The most distinctive residue of this site is an exposed phenylalanine on a helix of the target, a broad aromatic surface beside a methionine. The target is the type VII secretion system protein EssD-like domain-containing protein from unclassified Flavobacterium. Every structure and binding effect described here was computed; none was measured.

Target sequence: MKKIFYFLFFLISVAMNAQNEPYDFSDLDTREKVISKAKTSSALQRNLLISEEFNGKDEFMNIVYITKEAAEKKLKIEERIIESLNQGKELSIQINPIYKGKSFVPEKIIIQISGDENFTEEILVW

Starting binder, the first parent sequence: MKILEIKDYKEFKKLAKDYMLSKDYQPDFSIKKYDIKPGPFLYGRIEVKVDGVLFIYEGEIIN

Backbone model:
């Protein structure tokens, strides 16, 4: 009786620690599943690959679904770019979402800036 | 791989979107070069790759 109780308590502790694991979106293997997940959960949000700050349009090919944390990191990178543009720098951007397995959620987004500044940022999503 | 270079932005959007919707593939698209300057205009190159077809647009990116 007591041995079963400690075993169940241990299993609960392991399960609680697993709740702190990184996101796993491997089962979101269709467009509809990703859209549904974003509508019913705070785990994913709709994001413009090229944001409106850069005149990115709300168009089908400009839409990705990423975590809040990834969106916040993307925003910080964009603020750095905007500051450089406000200083009169001429820049070009290349953005590539990189996918893992059959998931419709990017594993990462790679941002490459070239021109008066040159740098690469990697935004891990999951 | 089939490569489709489309000169009209509205046509590019329609064809790439229609093909992506007709396929159950991961969205494999990128924006290769996008001149970001202060002002009301954009100029860029958009590539969308789906199921062995590469759709390319290069030009002004306007509404």
């Amino acid at each position: 009786m007591k041995k079963i109780f400690y075993f169940l308590f241990f299993l609960i502790s392991v399960a609680m620690n697993a709740q702190n694991e990184p996101y796993d979106f491997s089962d979101l293997d269709t467009r509809e599943k990703v859209i549904s997940k974003a509508k019913t959960s705070s785990a994913l949000q709709r994001n413009l690959l090229i944001s409106e700050e850069f005149n990115g349009k709300d168009e089908f090919m400009n839409i990705v679904y990423i975590t809040k944390e990834a969106a916040e990191k993307k925003l910080k990178i964009e603020e750095r770019i905007i500051e450089s543009l406000n200083q009169g720098k001429e820049l070009s951007i290349q953005i590539n979402p990189i996918y893992k397995g059959k998931s419709f959620v990017p594993e990462k987004i790679i941002i490459q800036i070239s021109g008066d500044e040159n740098f690469t940022e990697e935004i891990l999503v999951w | 791989m089939k490569i489709l270079e489309i000169k009209d932005y509205k046509e590019f959007k329609k064809l790439a979107k229609d093909y992506m919707l007709s396929k159950d593939y991961q969205p494999d698209f990128s924006i290769k070069k996008y001149d970001i300057k202060p002002g009301p205009f954009l100029y860029g190159r958009i590539e969308v790759k789906v199921d062995g077809v590469l759709f390319i647009y290069e030009g002004e990116i306007i509404n």

That phenylalanine is the target's Phe60, and its neighbour is Met61. In the starting model, the binder's helix covered them with Phe12, Lys17, Met20 and Leu21, while its Lys13 formed a salt bridge with the target's Glu59. A binder strand, residues 29 to 33, ran along the target strand from Leu91 to Pro97. Beyond it, the binder's Ile36 sat among the target's Phe54, Leu85, Leu91 and Ile93.

The first design carried D35E. In the parent sequence, the binder's Asp35 hydrogen-bonded to the target's Ser92 from a loop at the end of the strand. The swap was predicted to be harmless, with affinity about unchanged, and the parent sequence stayed. Glu35 lost the hydrogen bond and only grazed the target's Leu91 and Ser92, so that bond probably contributed little.

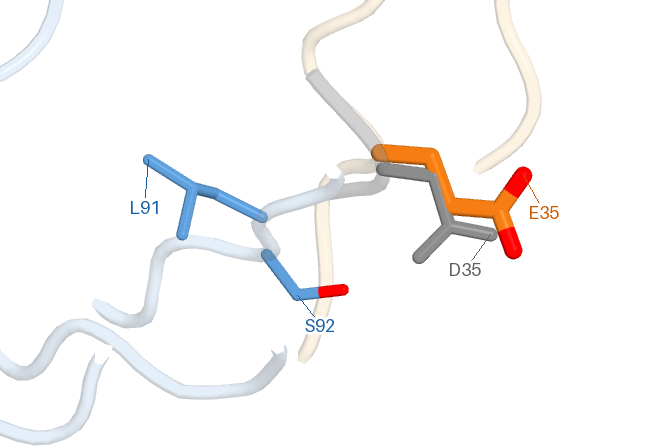
Close-up of D35E, with the old side chain in gray, the new one in orange and the target's Leu91 and Ser92 in blue. Dashes in these pictures mark polar contacts in a single prediction; a bond that most other predictions lack is treated as absent in the text.

The next design combined Q26P+K33L. The binder's Gln26, in the loop before the strand, hydrogen-bonded to the backbone of the target's Gly101 and packed against Lys102 and Phe104. Its Lys33, on the strand, made only slight contact with the target's Ser92 and Ile93. The pair was predicted to bind more tightly and became the new parent sequence. Pro26 now packed against the target's Tyr99, Lys102 and Phe104, while Leu33 packed on Ile50 and Ile93 and paired with Ile93 through the backbone. Added nonpolar contact may explain the gain, but the two swaps were not separated.

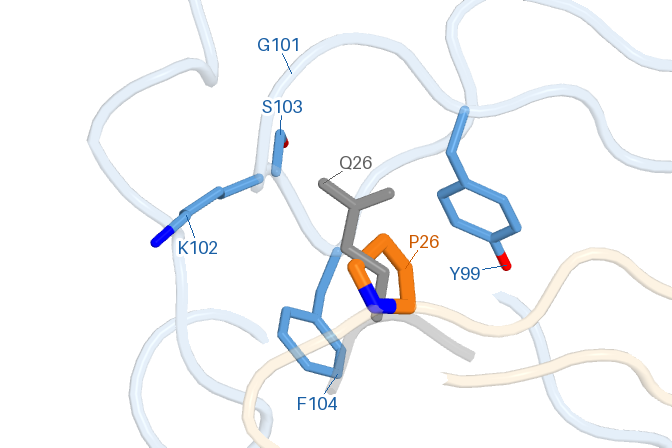
Close-up of Q26P, with the target's Tyr99, Gly101, Lys102, Ser103 and Phe104.

M20L+P26Q followed. The binder's Met20, on the helix, touched the target's Phe60 and Met61, and Pro26 rested on Tyr99, Lys102 and Phe104. Predicted affinity was essentially unchanged, so the parent sequence was kept. Leu20 held Phe60 but lost Met61. Gln26 hydrogen-bonded to the backbone of the target's Gly101 and Ser103 and still packed on Lys102 and Phe104. Those polar contacts may have offset the lost packing on Tyr99.

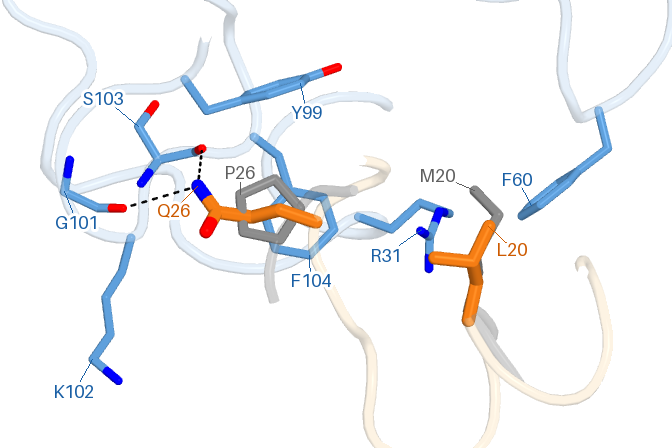
Close-up of M20L+P26Q, with target residues including Phe60, Gly101, Ser103 and Phe104.

In D24Y+Y25W, two neighbouring loop residues of the binder changed. Asp24 lay loosely near the target's Asp29 and Phe104, and Tyr25 loosely near Lys102 and Phe104. The double swap was expected to reduce affinity and was dropped. Trp25 packed on the target's Lys102, but Tyr24 gained no firm contact, and the binder's Ser30 lost its hydrogen bond to the target's Gln94. The extra aromatic bulk perhaps cost more than it returned, though neither swap can be blamed alone.

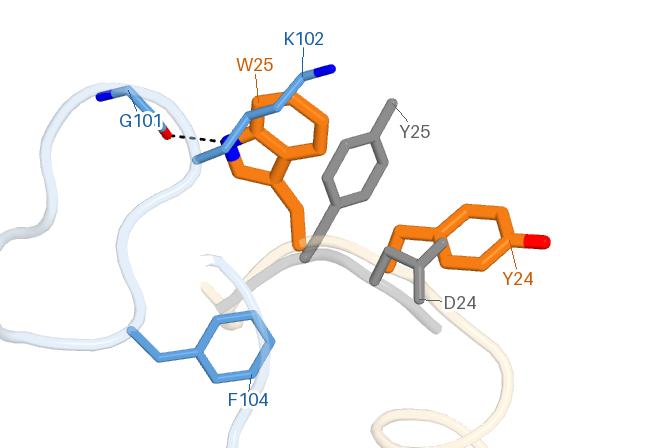
Close-up of D24Y+Y25W, with the target's Gly101, Lys102 and Phe104.

I36L was then made by itself. The binder's Ile36 packed on the target's Phe54, Leu85, Leu91 and Ile93 and paired with Leu91 through the backbone. The predicted effect was neutral, and the parent sequence remained. Leu36 kept the pairing and all the packing except that on Leu91, as might be expected of two nonpolar side chains of the same size.

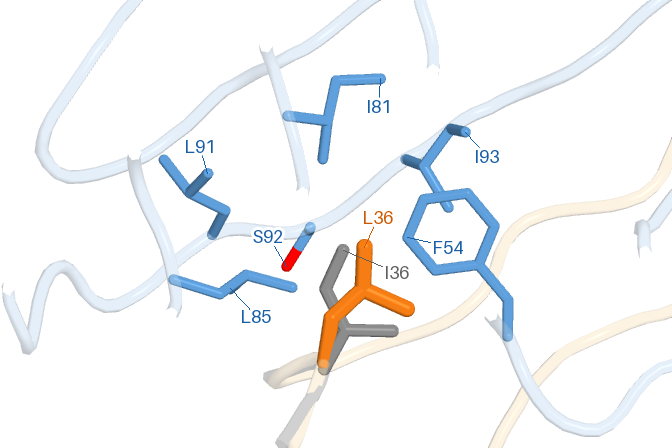
Close-up of I36L, with target residues including Phe54, Leu85, Leu91 and Ile93.

K17Q changed a helix residue of the binder whose side chain lay across the target's Phe60. It was predicted to be harmless, neither helping nor hurting, and was not carried forward. Gln17 also lay across Phe60, which suggests that the positive charge mattered little there.

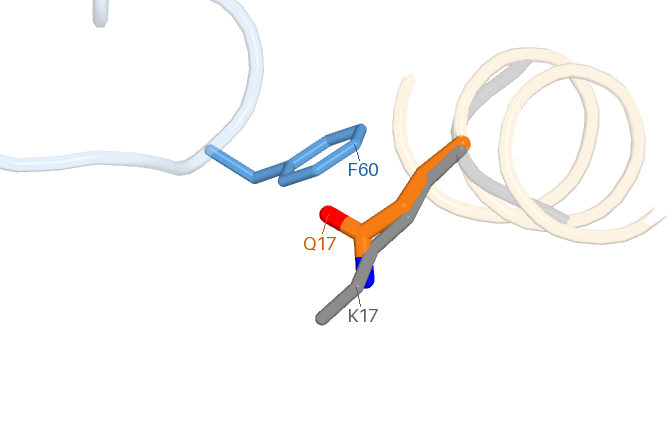
Close-up of K17Q, with the target's Phe60.

L33T+I36K altered two nonpolar residues of the binder. Leu33 packed on the target's Ile50 and Ile93 and paired with Ile93's backbone; Ile36 filled the space between Phe54, Leu85, Leu91 and Ile93. The predicted effect was negative, and the parent sequence was retained. Thr33 kept the backbone pairing but lost the packing, while Lys36 came only loosely near the target's Glu90. Lost nonpolar contact is the likely reason, shared between the two swaps in unknown proportion.

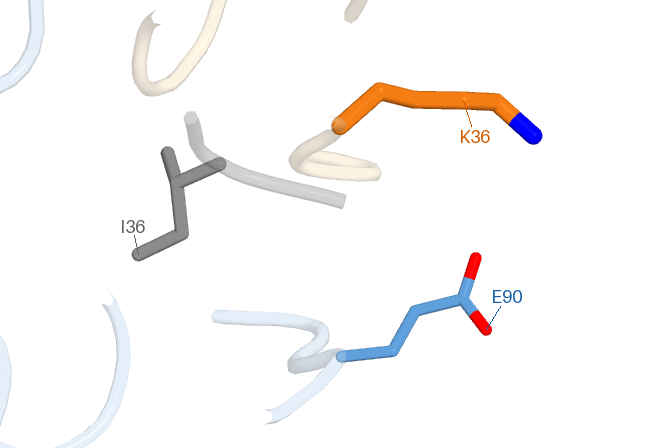
Close-up of I36K, with the old binder laid onto the new pose and the target's Glu90 drawn.

I36L+P38L came next. The binder's Ile36 had the contacts just described, and Pro38, further along the same loop, had no steady contact with the target. This design was predicted to bind more tightly and became the parent sequence. Leu38 packed on the target's Phe54, Ile82 and Leu85, while Leu36 stayed in its nonpolar surroundings. Since I36L alone had made no difference, the new contacts of Leu38 probably account for most of the gain, although the two may act together.

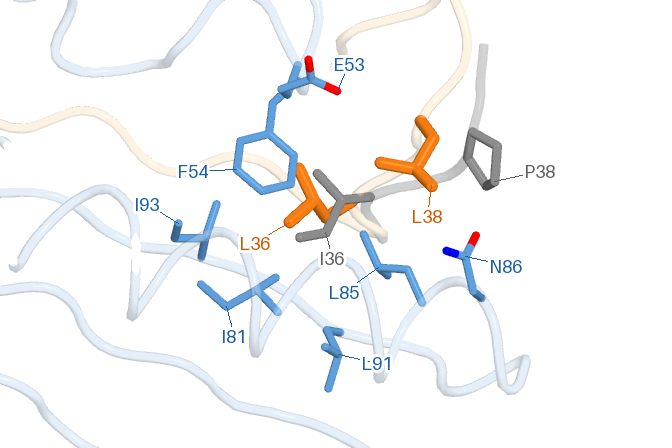
Close-up of I36L+P38L, with target residues including Phe54, Leu85, Leu91 and Ile93.

Y25R replaced a loop tyrosine of the binder that only brushed the target's Arg31 and Phe104. The swap was expected to enhance affinity by a large margin, and it gave the next parent sequence. Yet Arg25 made only slight contact with the target's Phe104, so the contacts do not explain the size of the gain.

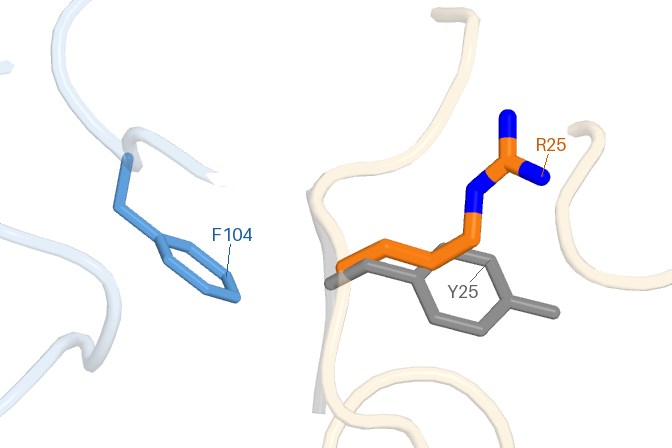
Close-up of Y25R, with the target's Phe104.

F29D fell at the start of the binder's strand. Phe29 packed on the target's Leu49, Met61 and Pro97, and its backbone hydrogen-bonded to Asn96. The swap was predicted to be strongly harmful and was discarded. Asp29 hydrogen-bonded to Asn96 but lost the packing, and the neighbouring Ser30 lost its hydrogen bonds to the target's Gln94 and Asn96. A negative charge probably sits poorly among these nonpolar side chains.

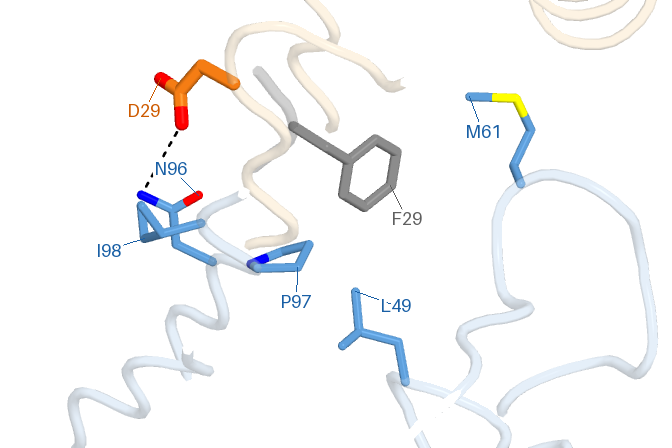
Close-up of F29D, with target residues including Leu49, Met61, Asn96 and Pro97.

L36R+L42N was the following design. The binder's Leu36 packed on the target's Phe54, Leu85 and Ile93, and Leu42 packed on Asn55. Predicted binding was far weaker, and the parent sequence stood. Arg36 found no steady contact, and Asn42 barely reached the target's Asn55. The loss of nonpolar packing is a likely cause, but the pair leaves each swap's share open.

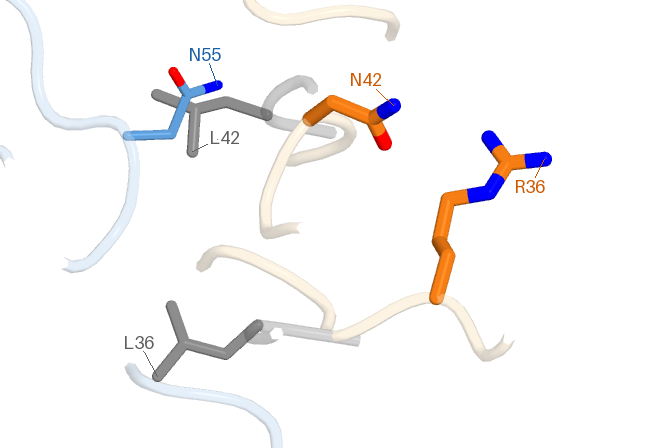
Close-up of L36R+L42N, with the old binder laid onto the new pose and the target's Asn55 drawn.

K17E+K37E reversed two charges on the binder. Lys17 packed on the target's Phe60, whereas Lys37 had no steady contact. The predicted effect was close to nil, and the design was set aside. Glu17 packed on both Phe60 and Met61, and Glu37 only approached Phe54. As with glutamine, the long side chain at position 17 seems to matter more than its charge.

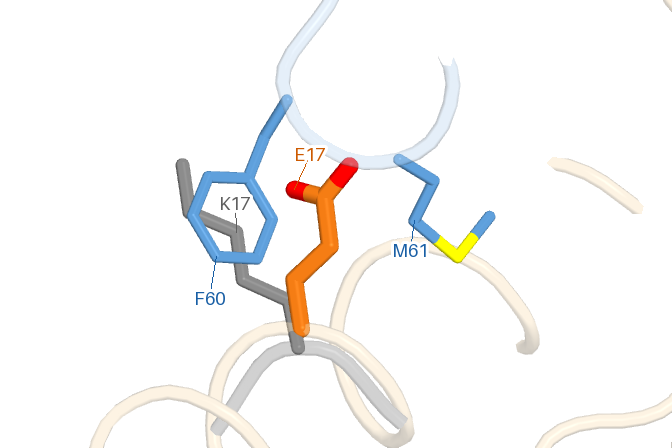
Close-up of K17E, with the target's Phe60 and Met61.

K17P+L36I involved the same Lys17 on the target's Phe60, together with Leu36 against Phe54, Leu85 and Ile93. It was expected to reduce affinity sharply, and the parent sequence was kept. The contacts alone do not show why: Pro17 packed on the target's Phe60 and Met61, and Ile36 regained Leu91. Proline fits poorly within a helix, so K17P is the likelier culprit, though it was not tested alone.

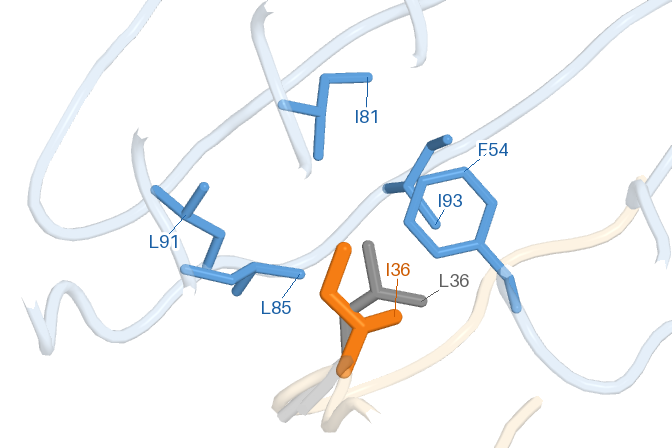
Close-up of L36I, with target residues including Phe54, Leu85, Leu91 and Ile93.

R25L+F29N changed the binder's Arg25, which lay loosely by the target's Phe104, and Phe29, which packed on Leu49, Met61 and Pro97. Predicted affinity hardly moved, and the parent sequence was unchanged. Asn29 packed on Met61 and Pro97, hydrogen-bonded to Met61's backbone and kept its own backbone bond to Asn96. Being uncharged, asparagine may be easier to accommodate than aspartate, but Leu25 could have masked a cost.

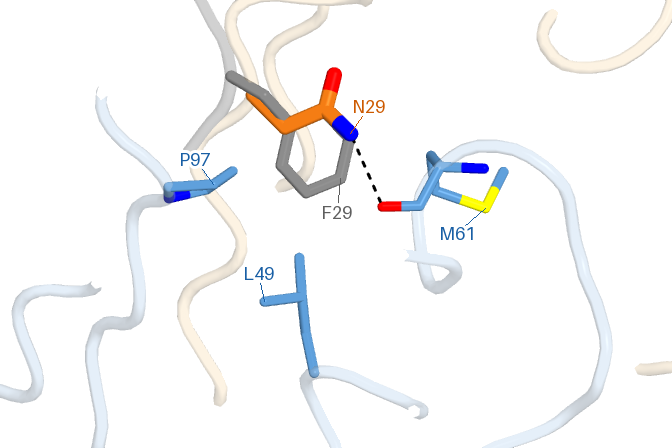
Close-up of F29N, with the target's Leu49, Met61 and Pro97.

P26N acted on the binder's loop proline, which rested on the target's Tyr99, Lys102 and Phe104. The predicted effect was strongly negative, and the swap was rejected. Asn26 packed on Tyr99 and hydrogen-bonded to the backbone of Ser103, but lost Lys102 and Phe104. The longer glutamine had kept both, so losing that packing may be what hurt.

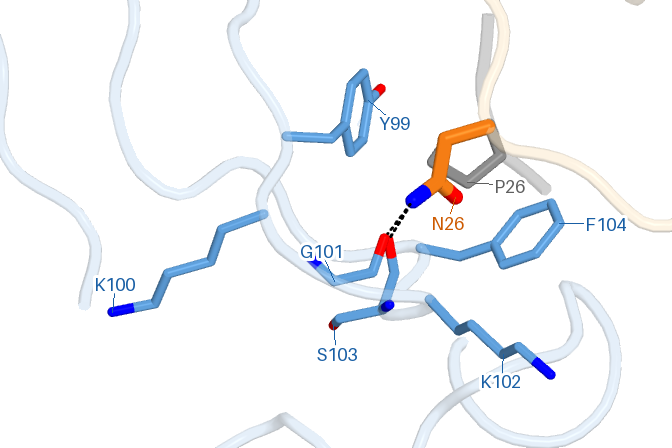
Close-up of P26N, with target residues including Tyr99, Lys102, Ser103 and Phe104.

F29W put a larger aromatic ring system where the binder's Phe29 had packed on the target's Leu49, Met61 and Pro97. It was predicted to bind much more weakly and went no further. Trp29 packed on Leu49, Val64, Pro97 and Tyr99, but the binder's Ser30 lost its hydrogen bonds to Gln94 and Asn96. The extra bulk probably disturbed the neighbouring strand contacts.

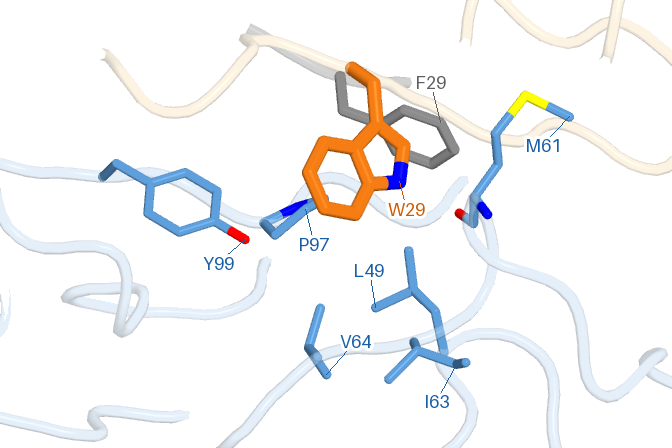
Close-up of F29W, with target residues including Leu49, Val64, Pro97 and Tyr99.

D35V removed a charge from the binder at Asp35, which by now only skimmed the target's Leu91 and Ser92. The swap was predicted to be harmless, and the parent sequence held. Val35 touched the same two residues just as lightly, so little seems to depend on this side chain.

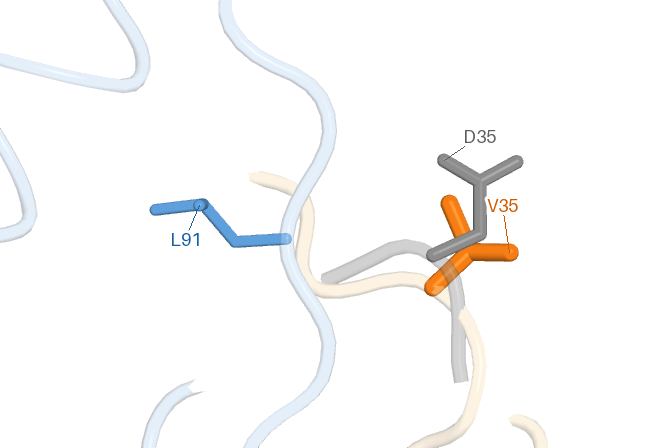
Close-up of D35V, with the target's Leu91.

L33P+Y34F changed neighbours at the end of the binder's strand. Leu33 packed on the target's Ile50 and Ile93 and paired with Ile93's backbone; Tyr34 lay lightly against Leu91 and Ser92. The pair was predicted to be severely harmful and was abandoned. The model could not place the new residues reliably, so their contacts cannot be read. Proline tends to interrupt strand pairing, which may be the reason, but Y34F was not tested separately.

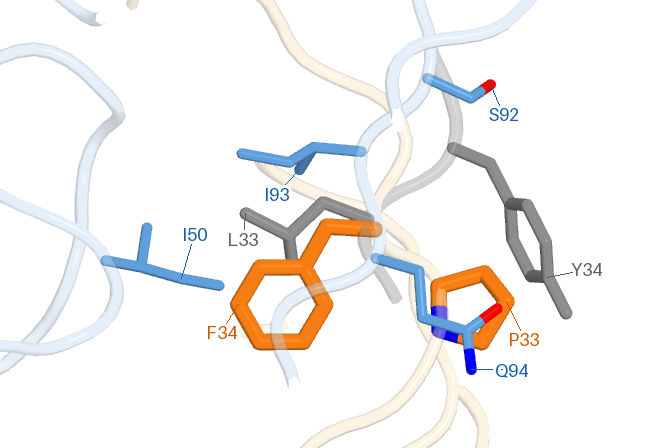
Close-up of L33P+Y34F, with the target's Ile50, Ser92, Ile93 and Gln94.

S30L replaced a strand serine of the binder that hydrogen-bonded to the target's Gln94 and Asn96. The design was expected to reduce affinity, and the parent sequence did not change. Leu30 packed on the target's Pro97 but could not replace the hydrogen bonds, a probable cost beside two polar side chains.

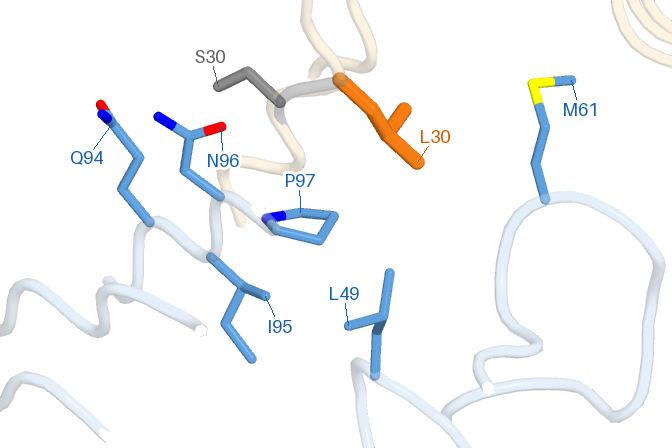
Close-up of S30L, with target residues including Gln94, Asn96 and Pro97.

The best design overall was therefore the one reached with Y25R, which also carried Q26P, K33L, I36L and P38L. It was predicted to bind far more tightly than the starting binder.

Final binder: MKILEIKDYKEFKKLAKDYMLSKDRPPDFSIKLYDLKLGPFLYGRIEVKVDGVLFIYEGEIIN

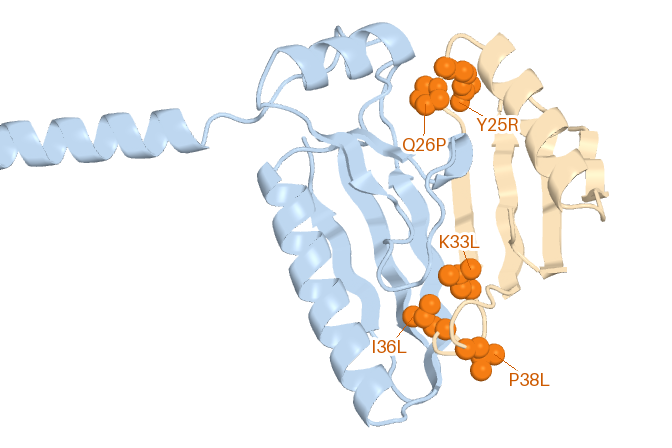
The whole final complex, with the target in pale blue, the binder in pale orange and the side chains that differ from the start as orange spheres.

The predictions favor a binder that covers the target's Phe60 and Met61 with a helix and lines its strand with matched contacts. On the helix, position 17 accepted lysine, glutamine or glutamate against Phe60, but proline is best avoided there. On the strand, position 29 favored phenylalanine; asparagine was tolerated alongside R25L, while aspartate and tryptophan were strongly disfavored. Position 30 called for a small polar side chain to meet Gln94 and Asn96. Position 33 appeared to suit leucine, against Ile50 and Ile93, with threonine and proline doing worse in paired swaps.

Past the strand, position 36 was best filled by leucine or isoleucine among Phe54, Leu85 and Ile93, and the designs with lysine or arginine there fared worse. Leucine at position 38 probably helped by extending that nonpolar patch. In the loop facing Lys102 and Phe104, position 26 needed a side chain that packs on both: proline did, glutamine appeared to serve, and asparagine fell short. Position 35 was permissive. Arginine at position 25 brought the largest predicted gain over tyrosine, for reasons the contacts leave open, and leucine there was tolerated alongside F29N.